Q: A tryptophan near the end of the target's chain stands out in this site. The target is an HTH arsR-type domain-containing protein from Formimonas warabiya.

Its sequence is: MFASLGNQTRLHVVEFLSRGPASVREIAEGVGIKQSITSQHLAVLQHAGITVCRREGQQHYYSLRGPRIVQILQLAEEFYELNRENLNHLWEGESE

The starting minibinder, our first baseline, is: SKRRLREMAQFIFGLLIMADSKEELKEIAKLVEKLKNKVKSEDYKKRLEEAIKILLESDDINAAIAFAAGEMLEIYYELEEEENQ

Computed backbone of the complex, before any changes:
């Protein structure tokens, strides 16, 4: 479960989609937010290249562009949680 | 090392996906600046500079996040490709 940073809702949308394609309604219900807010997060994710949208029957379904997105985000979240007090030190020793 | 640069890009990408305020974007831009100063490629430097400008100057937070996150993800994949050569 993604936790502990500003807008965790966008991460919850990604996590929900890791289980399979879903409509805006299904995502909103699964995450516990309004459909309008869900659509805003999906627009950011789609523009960033994280999700794709396909029509299946009468519904539009969103899915992750590939399986590696979850791995990329999970590692970044874990790294942030372990290092949030010392972020500056993490980067300073690597100048050469 | 290219592995270190890729890890910096991955970390910045995750922060951008989690961000929700101008204050967070300003802090993330500082990290993008550090990555920019470490990469050697002029192509990467130009793309990172544009991302910094958008993060600091855009009035549309969501558009800024999407642009910078997209660039960071692309640079992440390109650095990964370079590692495997």
């Amino acid at each position: 479960m993604f936790a502990s940073l500003g807008n965790q809702t966008r991460l919850h949308v990604v996590e929900f989609l890791s289980r399979g394609p879903a409509s805006v309604r299904e995502i909103a219900e699964g995450v516990g937010i309004k459909q309008s807010i869900t659509s805003q997060h999906l627009a950011v994710l789609q523009h960033a290249g994280i999700t794709v949208c396909r029509r299946e029957g009468q519904q539009h379904y969103y899915s992750l562009r590939g399986p590696r997105i979850v791995q990329i985000l999970q590692l970044a979240e874990e790294f942030y949680e372990l290092n949030r007090e010392n972020l500056n030190h993490l980067w300073e020793g690597e100048s050469e | 090392s290219k592995r270190r640069l890729r890890e910096m890009a991955q970390f910045i990408f995750g922060l951008l996906i989690m961000a929700d305020s101008k204050e967070e974007l300003k802090e993330i831009a500082k990290l993008v600046e550090k990555l920019k100063n470490k990469v050697k490629s002029e192509d990467y430097k130009k793309r990172l500079e544009e991302a910094i400008k958008i993060l600091l100057e855009s009035d549309d937070i969501n558009a800024a996040i999407a642009f910078a996150a997209g660039e960071m993800l692309e640079i992440y994949y390109e650095l990964e490709e370079e590692e495997n050569q």

What do the comparisons rest on?

A: Every structure is predicted, and every binding outcome is computed from those structures rather than measured.

Q: Binder Ala69, in helix 4, just grazes target Ala48. What does lysine in place of Ala69 do to predicted affinity?

A: Lowers it sharply. No reliable bound arrangement emerges, perhaps because a long, charged side chain has no room there.

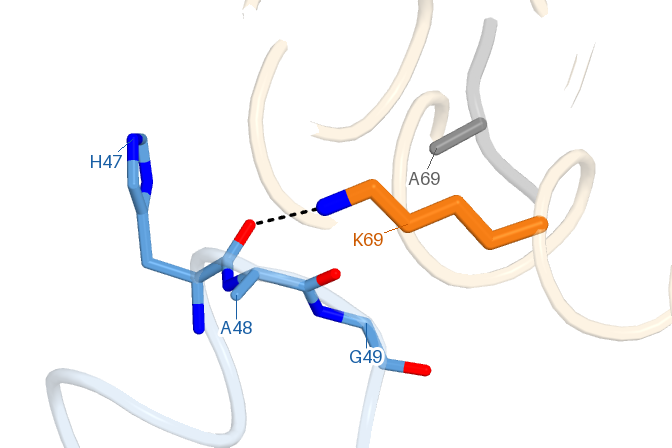
Lysine in place of Ala69 is shown by target His47, Ala48 and Gly49, with the old side chain gray, the new orange and the target blue. Dashes in these pictures mark polar contacts in a single prediction; the text follows the consensus of the predictions, so the two can differ.

Q: Binder Arg4, in helix 1, rests against target Glu94. Would a variant with aspartate in place of Arg4 bind less well than the baseline?

A: No, about as well, by prediction. Aspartate makes no lasting contact, suggesting that the contact with Glu94 contributes little.

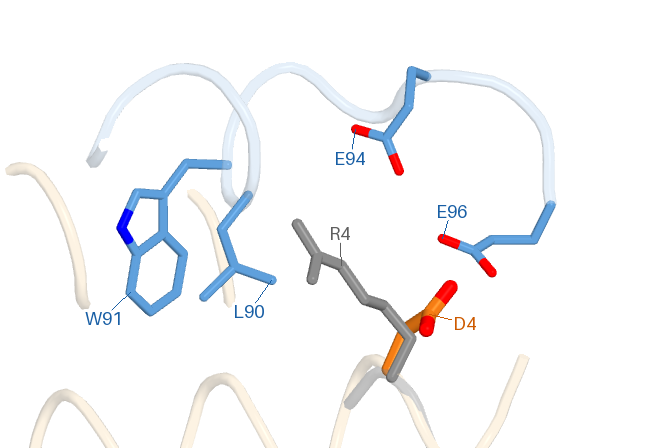
Aspartate in place of Arg4 is shown by target Trp91 and Glu94.

Q: Binder Asn62, in helix 4, meets target Val44. How would you describe the impact of histidine in place of Asn62 on binding?

A: Negligible, most likely. Histidine keeps Val44 and reaches target Gln40, to no apparent benefit.

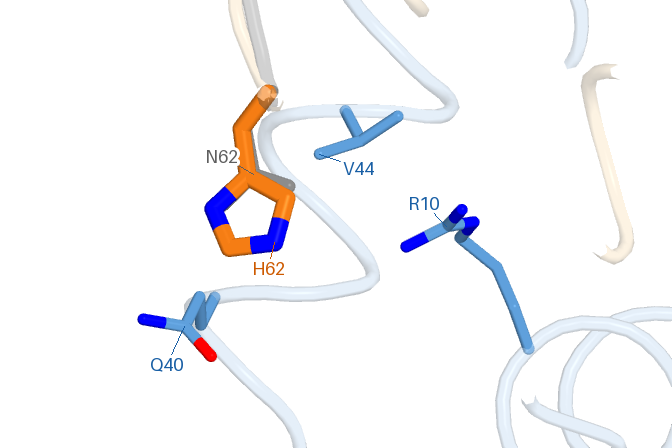
Histidine in place of Asn62 is shown by target Gln40 and Val44.

Q: Would aspartate in place of Asn62, against that same valine, be expected to raise or lower binding?

A: Raise it, most likely, so this becomes the baseline. Aspartate still touches Val44, and binder Phe11 gains target Leu90. The negative charge may suit nearby target Arg10, though no salt bridge appears.

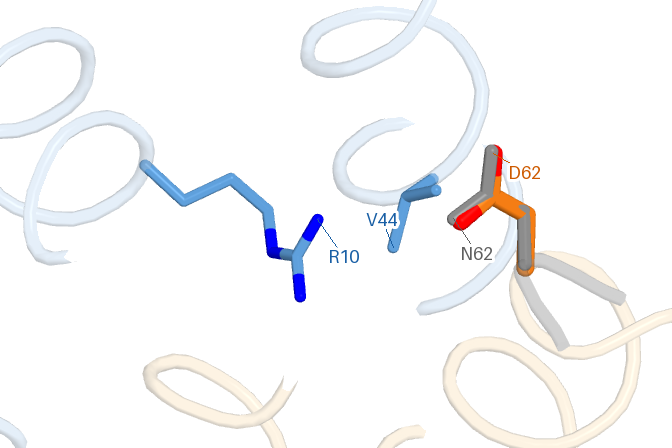
Aspartate in place of Asn62 is shown by target Arg10 and Val44.

Q: Binder Met18, in helix 1, lies against target Leu5 and Leu11. Does threonine in place of Met18 leave affinity intact?

A: No, predicted affinity drops. Threonine keeps both leucines and makes a backbone hydrogen bond with target Asn7, but binder Leu15, Glu24 and Lys34 lose contacts. A short, branched side chain may seat the helix differently.

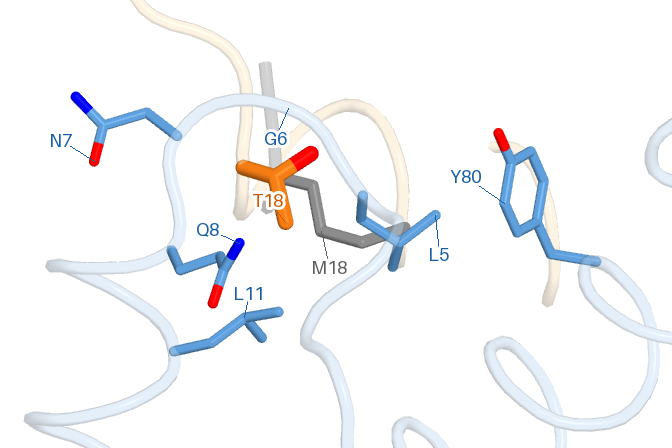
Threonine in place of Met18 is shown by target Leu5, Asn7 and Leu11.

Q: Binder Gly14, in helix 1, only brushes target Leu73 and Ala76. What does tyrosine in place of Gly14 do to affinity?

A: Raises it in the prediction, and the mutation is kept. The ring lies against target Leu73, Ala76, Glu77 and Tyr80, probably filling space that glycine leaves empty.

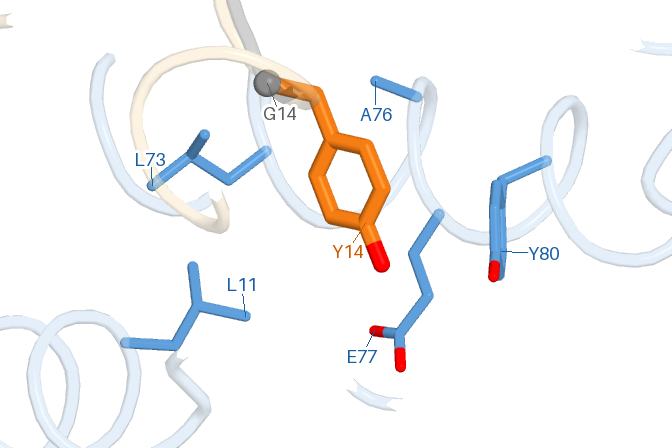
Tyrosine in place of Gly14 is shown by target Leu73, Ala76, Glu77 and Tyr80.

Q: Binder Phe11, in helix 1, nestles among target Phe79, Tyr80, Leu87, Leu90 and Trp91. Would tyrosine in place of Phe11 bind less well?

A: No, it is predicted to bind better, and it joins the baseline. The ring keeps Tyr80, Leu87 and Trp91 and gains a hydrogen bond to target Glu81, while binder Glu7 forms one with Tyr80. The hydroxyl plausibly adds a polar anchor to the aromatic packing.

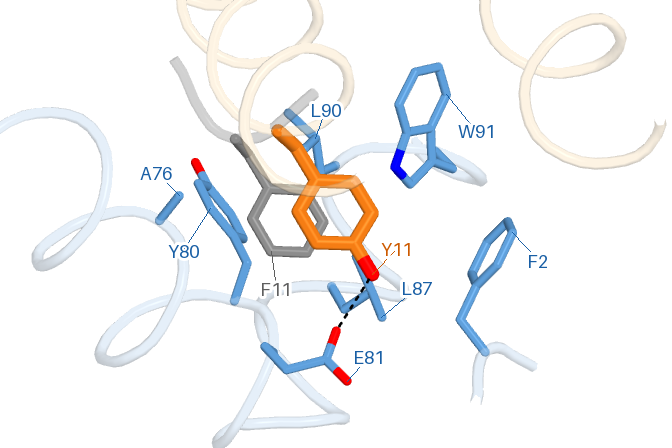
Tyrosine in place of Phe11 is shown by target Tyr80, Glu81, Leu87 and Trp91.

Q: Binder Asp20, in a loop, skims target Asn7. How would you describe the impact of serine in place of Asp20?

A: Negligible, most likely. Serine has no consistent partner, so the position seems peripheral. The baseline stays.

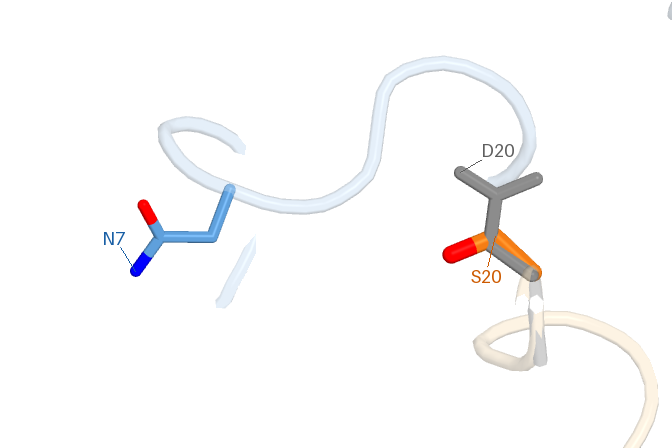
Serine in place of Asp20 is shown by target Asn7.

Q: Binder Phe13, in helix 1, presses on target Ile50, Ile72 and Leu73. Would aspartate in place of Phe13 raise or lower binding?

A: Lower it greatly, most likely. The complex can no longer be modelled with confidence. Aspartate presumably removes hydrophobic packing and buries an unpartnered charge.

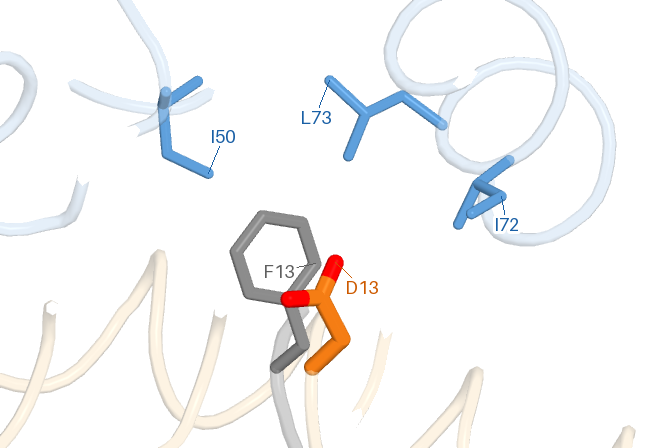
Aspartate in place of Phe13 is shown by target Ile50, Ile72 and Leu73.

Q: Binder Arg4 now touches target Leu90 and hydrogen-bonds to its backbone. Does methionine in place of Arg4 leave affinity intact?

A: No, computed affinity drops steeply. Methionine touches target Leu90 and Glu94 without that bond, and the hydrogen bonds from binder Glu7 and Tyr11 disappear. The helix may shift, though the local contacts hardly explain so large a loss.

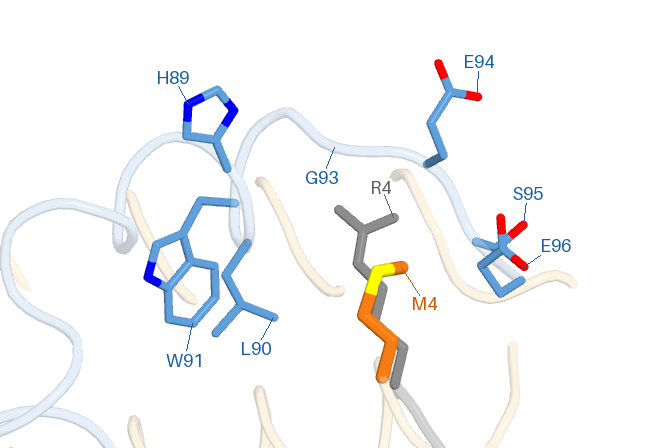
Methionine in place of Arg4 is shown by target Leu90 and Glu94.

Q: Binder Met8, in helix 1, sits against target Leu90 and Trp91. What does glutamate in place of Met8 do to affinity?

A: Lowers it substantially in the model. Glutamate holds no stable contact, and binder Glu7 and Tyr11 again lose their hydrogen bonds. This oily patch probably needs a nonpolar partner.

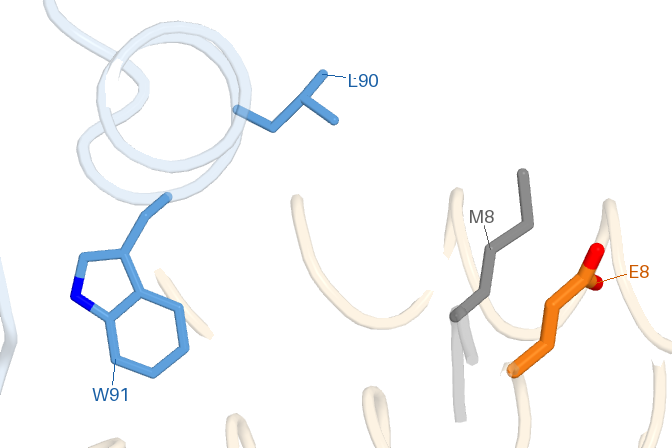
Glutamate in place of Met8 is shown by target Leu90 and Trp91.

Q: Binder Ala66, in helix 4, fits against target Val44, His47 and Ala48. Would leucine in place of Ala66 bind less well?

A: Yes, far less well by prediction, with no dependable placement on the target. The helices probably sit too close for leucine's bulk.

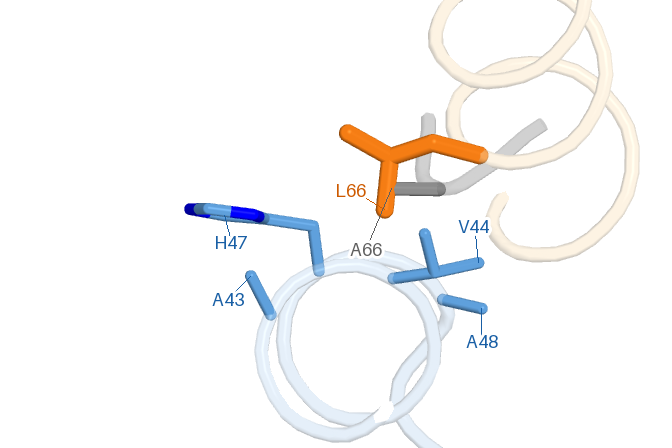
Leucine in place of Ala66 is shown by target Val44, His47 and Ala48.

Q: Binder Arg4 still has its hydrogen bond to target Leu90. How would you describe the impact of lysine in place of Arg4?

A: Negligible, most likely, and arginine stays. Lysine touches Leu90 without the bond, so that bond looks dispensable. Since aspartate is tolerated on an earlier baseline, this position may simply prefer a water-loving side chain.

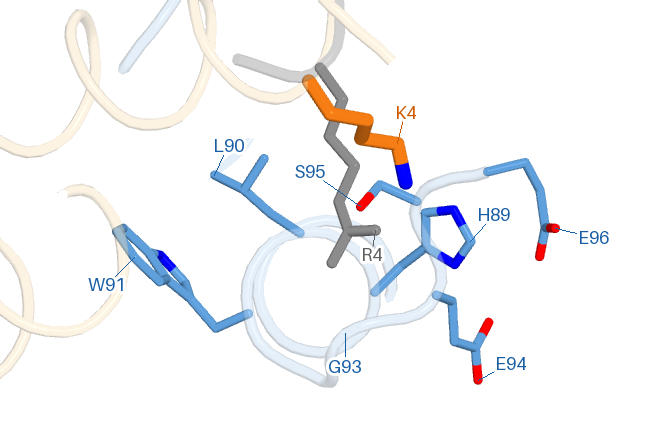
Lysine in place of Arg4 is shown by target Leu90 and Glu94.

Q: Binder Ile17, in helix 1, contacts target Arg10 and Leu73, and its backbone hydrogen-bonds to that arginine. Would glutamate in place of Ile17 raise or lower binding?

A: Lower it severely, most likely, and no trustworthy complex is predicted. Despite the arginine's opposite charge, the side chain seems to need to be hydrophobic beside Leu73.

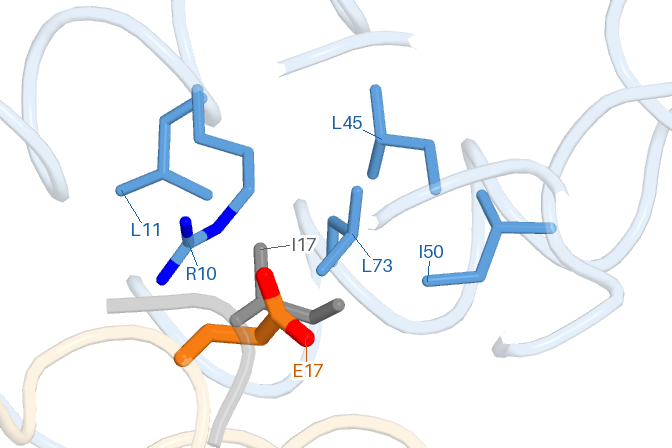
Glutamate in place of Ile17 is shown by target Arg10, Ile50 and Leu73.

Q: Binder Gln10, in helix 1, leans on target Ile72 and hydrogen-bonds to its backbone. Does alanine in place of Gln10 leave affinity intact?

A: No, predicted affinity drops. Alanine only grazes target Ile72, Leu75 and Ala76. Its methyl group cannot make the hydrogen bond, which probably helps position the helix.

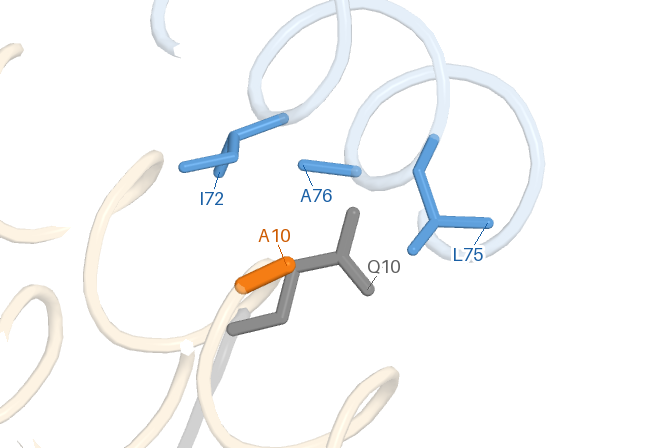
Alanine in place of Gln10 is shown by target Ile72, Leu75 and Ala76.

Q: Binder Leu15, in helix 1, touches target Phe2. What does proline in place of Leu15 do to affinity?

A: Lowers it, by prediction. Proline meets target Tyr80 instead, and binder Tyr11 shifts and loses its bond to target Glu81. Lacking a backbone amide hydrogen, proline may distort the helix.

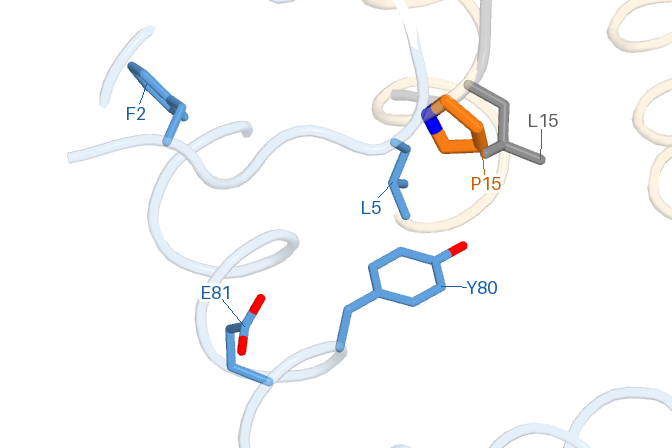
Proline in place of Leu15 is shown by target Phe2 and Tyr80.

Q: Binder Leu31, in helix 2, abuts target Trp91. Would alanine in place of Leu31 bind less well?

A: Yes, much less well in the prediction. Alanine still reaches Trp91, but the hydrogen bonds from binder Glu7 to target Tyr80 and binder Tyr11 to target Glu81 vanish. Leucine's bulk may brace both the tryptophan and the neighboring binder helix.

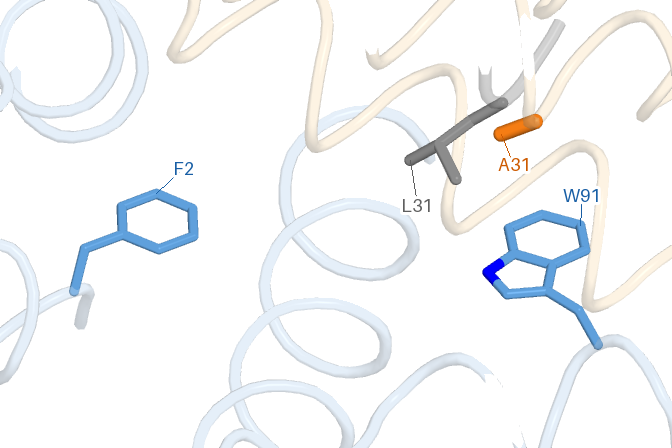
Alanine in place of Leu31 is shown by target Phe2 and Trp91.

Q: Which design is best overall?

A: The one with aspartate in place of Asn62, tyrosine in place of Gly14 and tyrosine in place of Phe11. It is predicted to bind far better than the starting design, with a confidently modelled interface.

Its sequence is: SKRRLREMAQYIFYLLIMADSKEELKEIAKLVEKLKNKVKSEDYKKRLEEAIKILLESDDIDAAIAFAAGEMLEIYYELEEEENQ

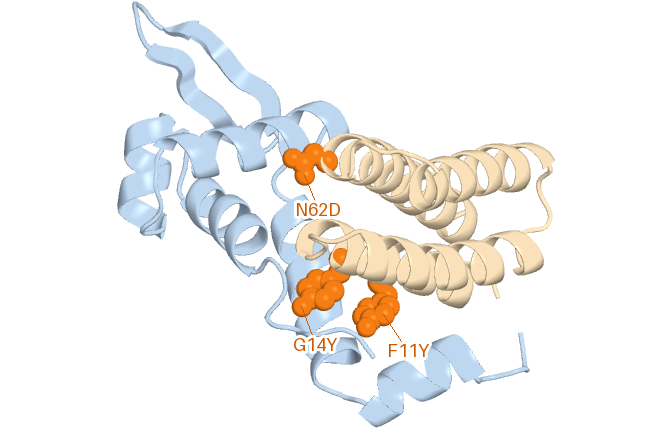
The final complex is shown with the target pale blue, the binder pale orange and the side chains that differ from the start as orange spheres.

Q: What does this target want from a binder?

A: The predictions favor a largely hydrophobic helix 1 with well-placed polar groups. Binder Met8 and Tyr11, helped by Leu31 from helix 2, surround target Trp91, while Phe13 and Ile17 cover the patch around target Leu73. Binder Tyr11, Tyr14 and Gln10 combine packing with hydrogen bonds, to target Glu81, Glu77 and the Ile72 backbone respectively. On binder helix 4, the predictions favor aspartate at 62 and small side chains at 66 and 69. Binder position 20 tolerates serine, and position 4 accepts charged residues but not methionine.

They disfavor negative charge at binder positions 8, 13 and 17, bulk at 66 and 69, proline at 15, and shorter side chains at 10, 18 and 31.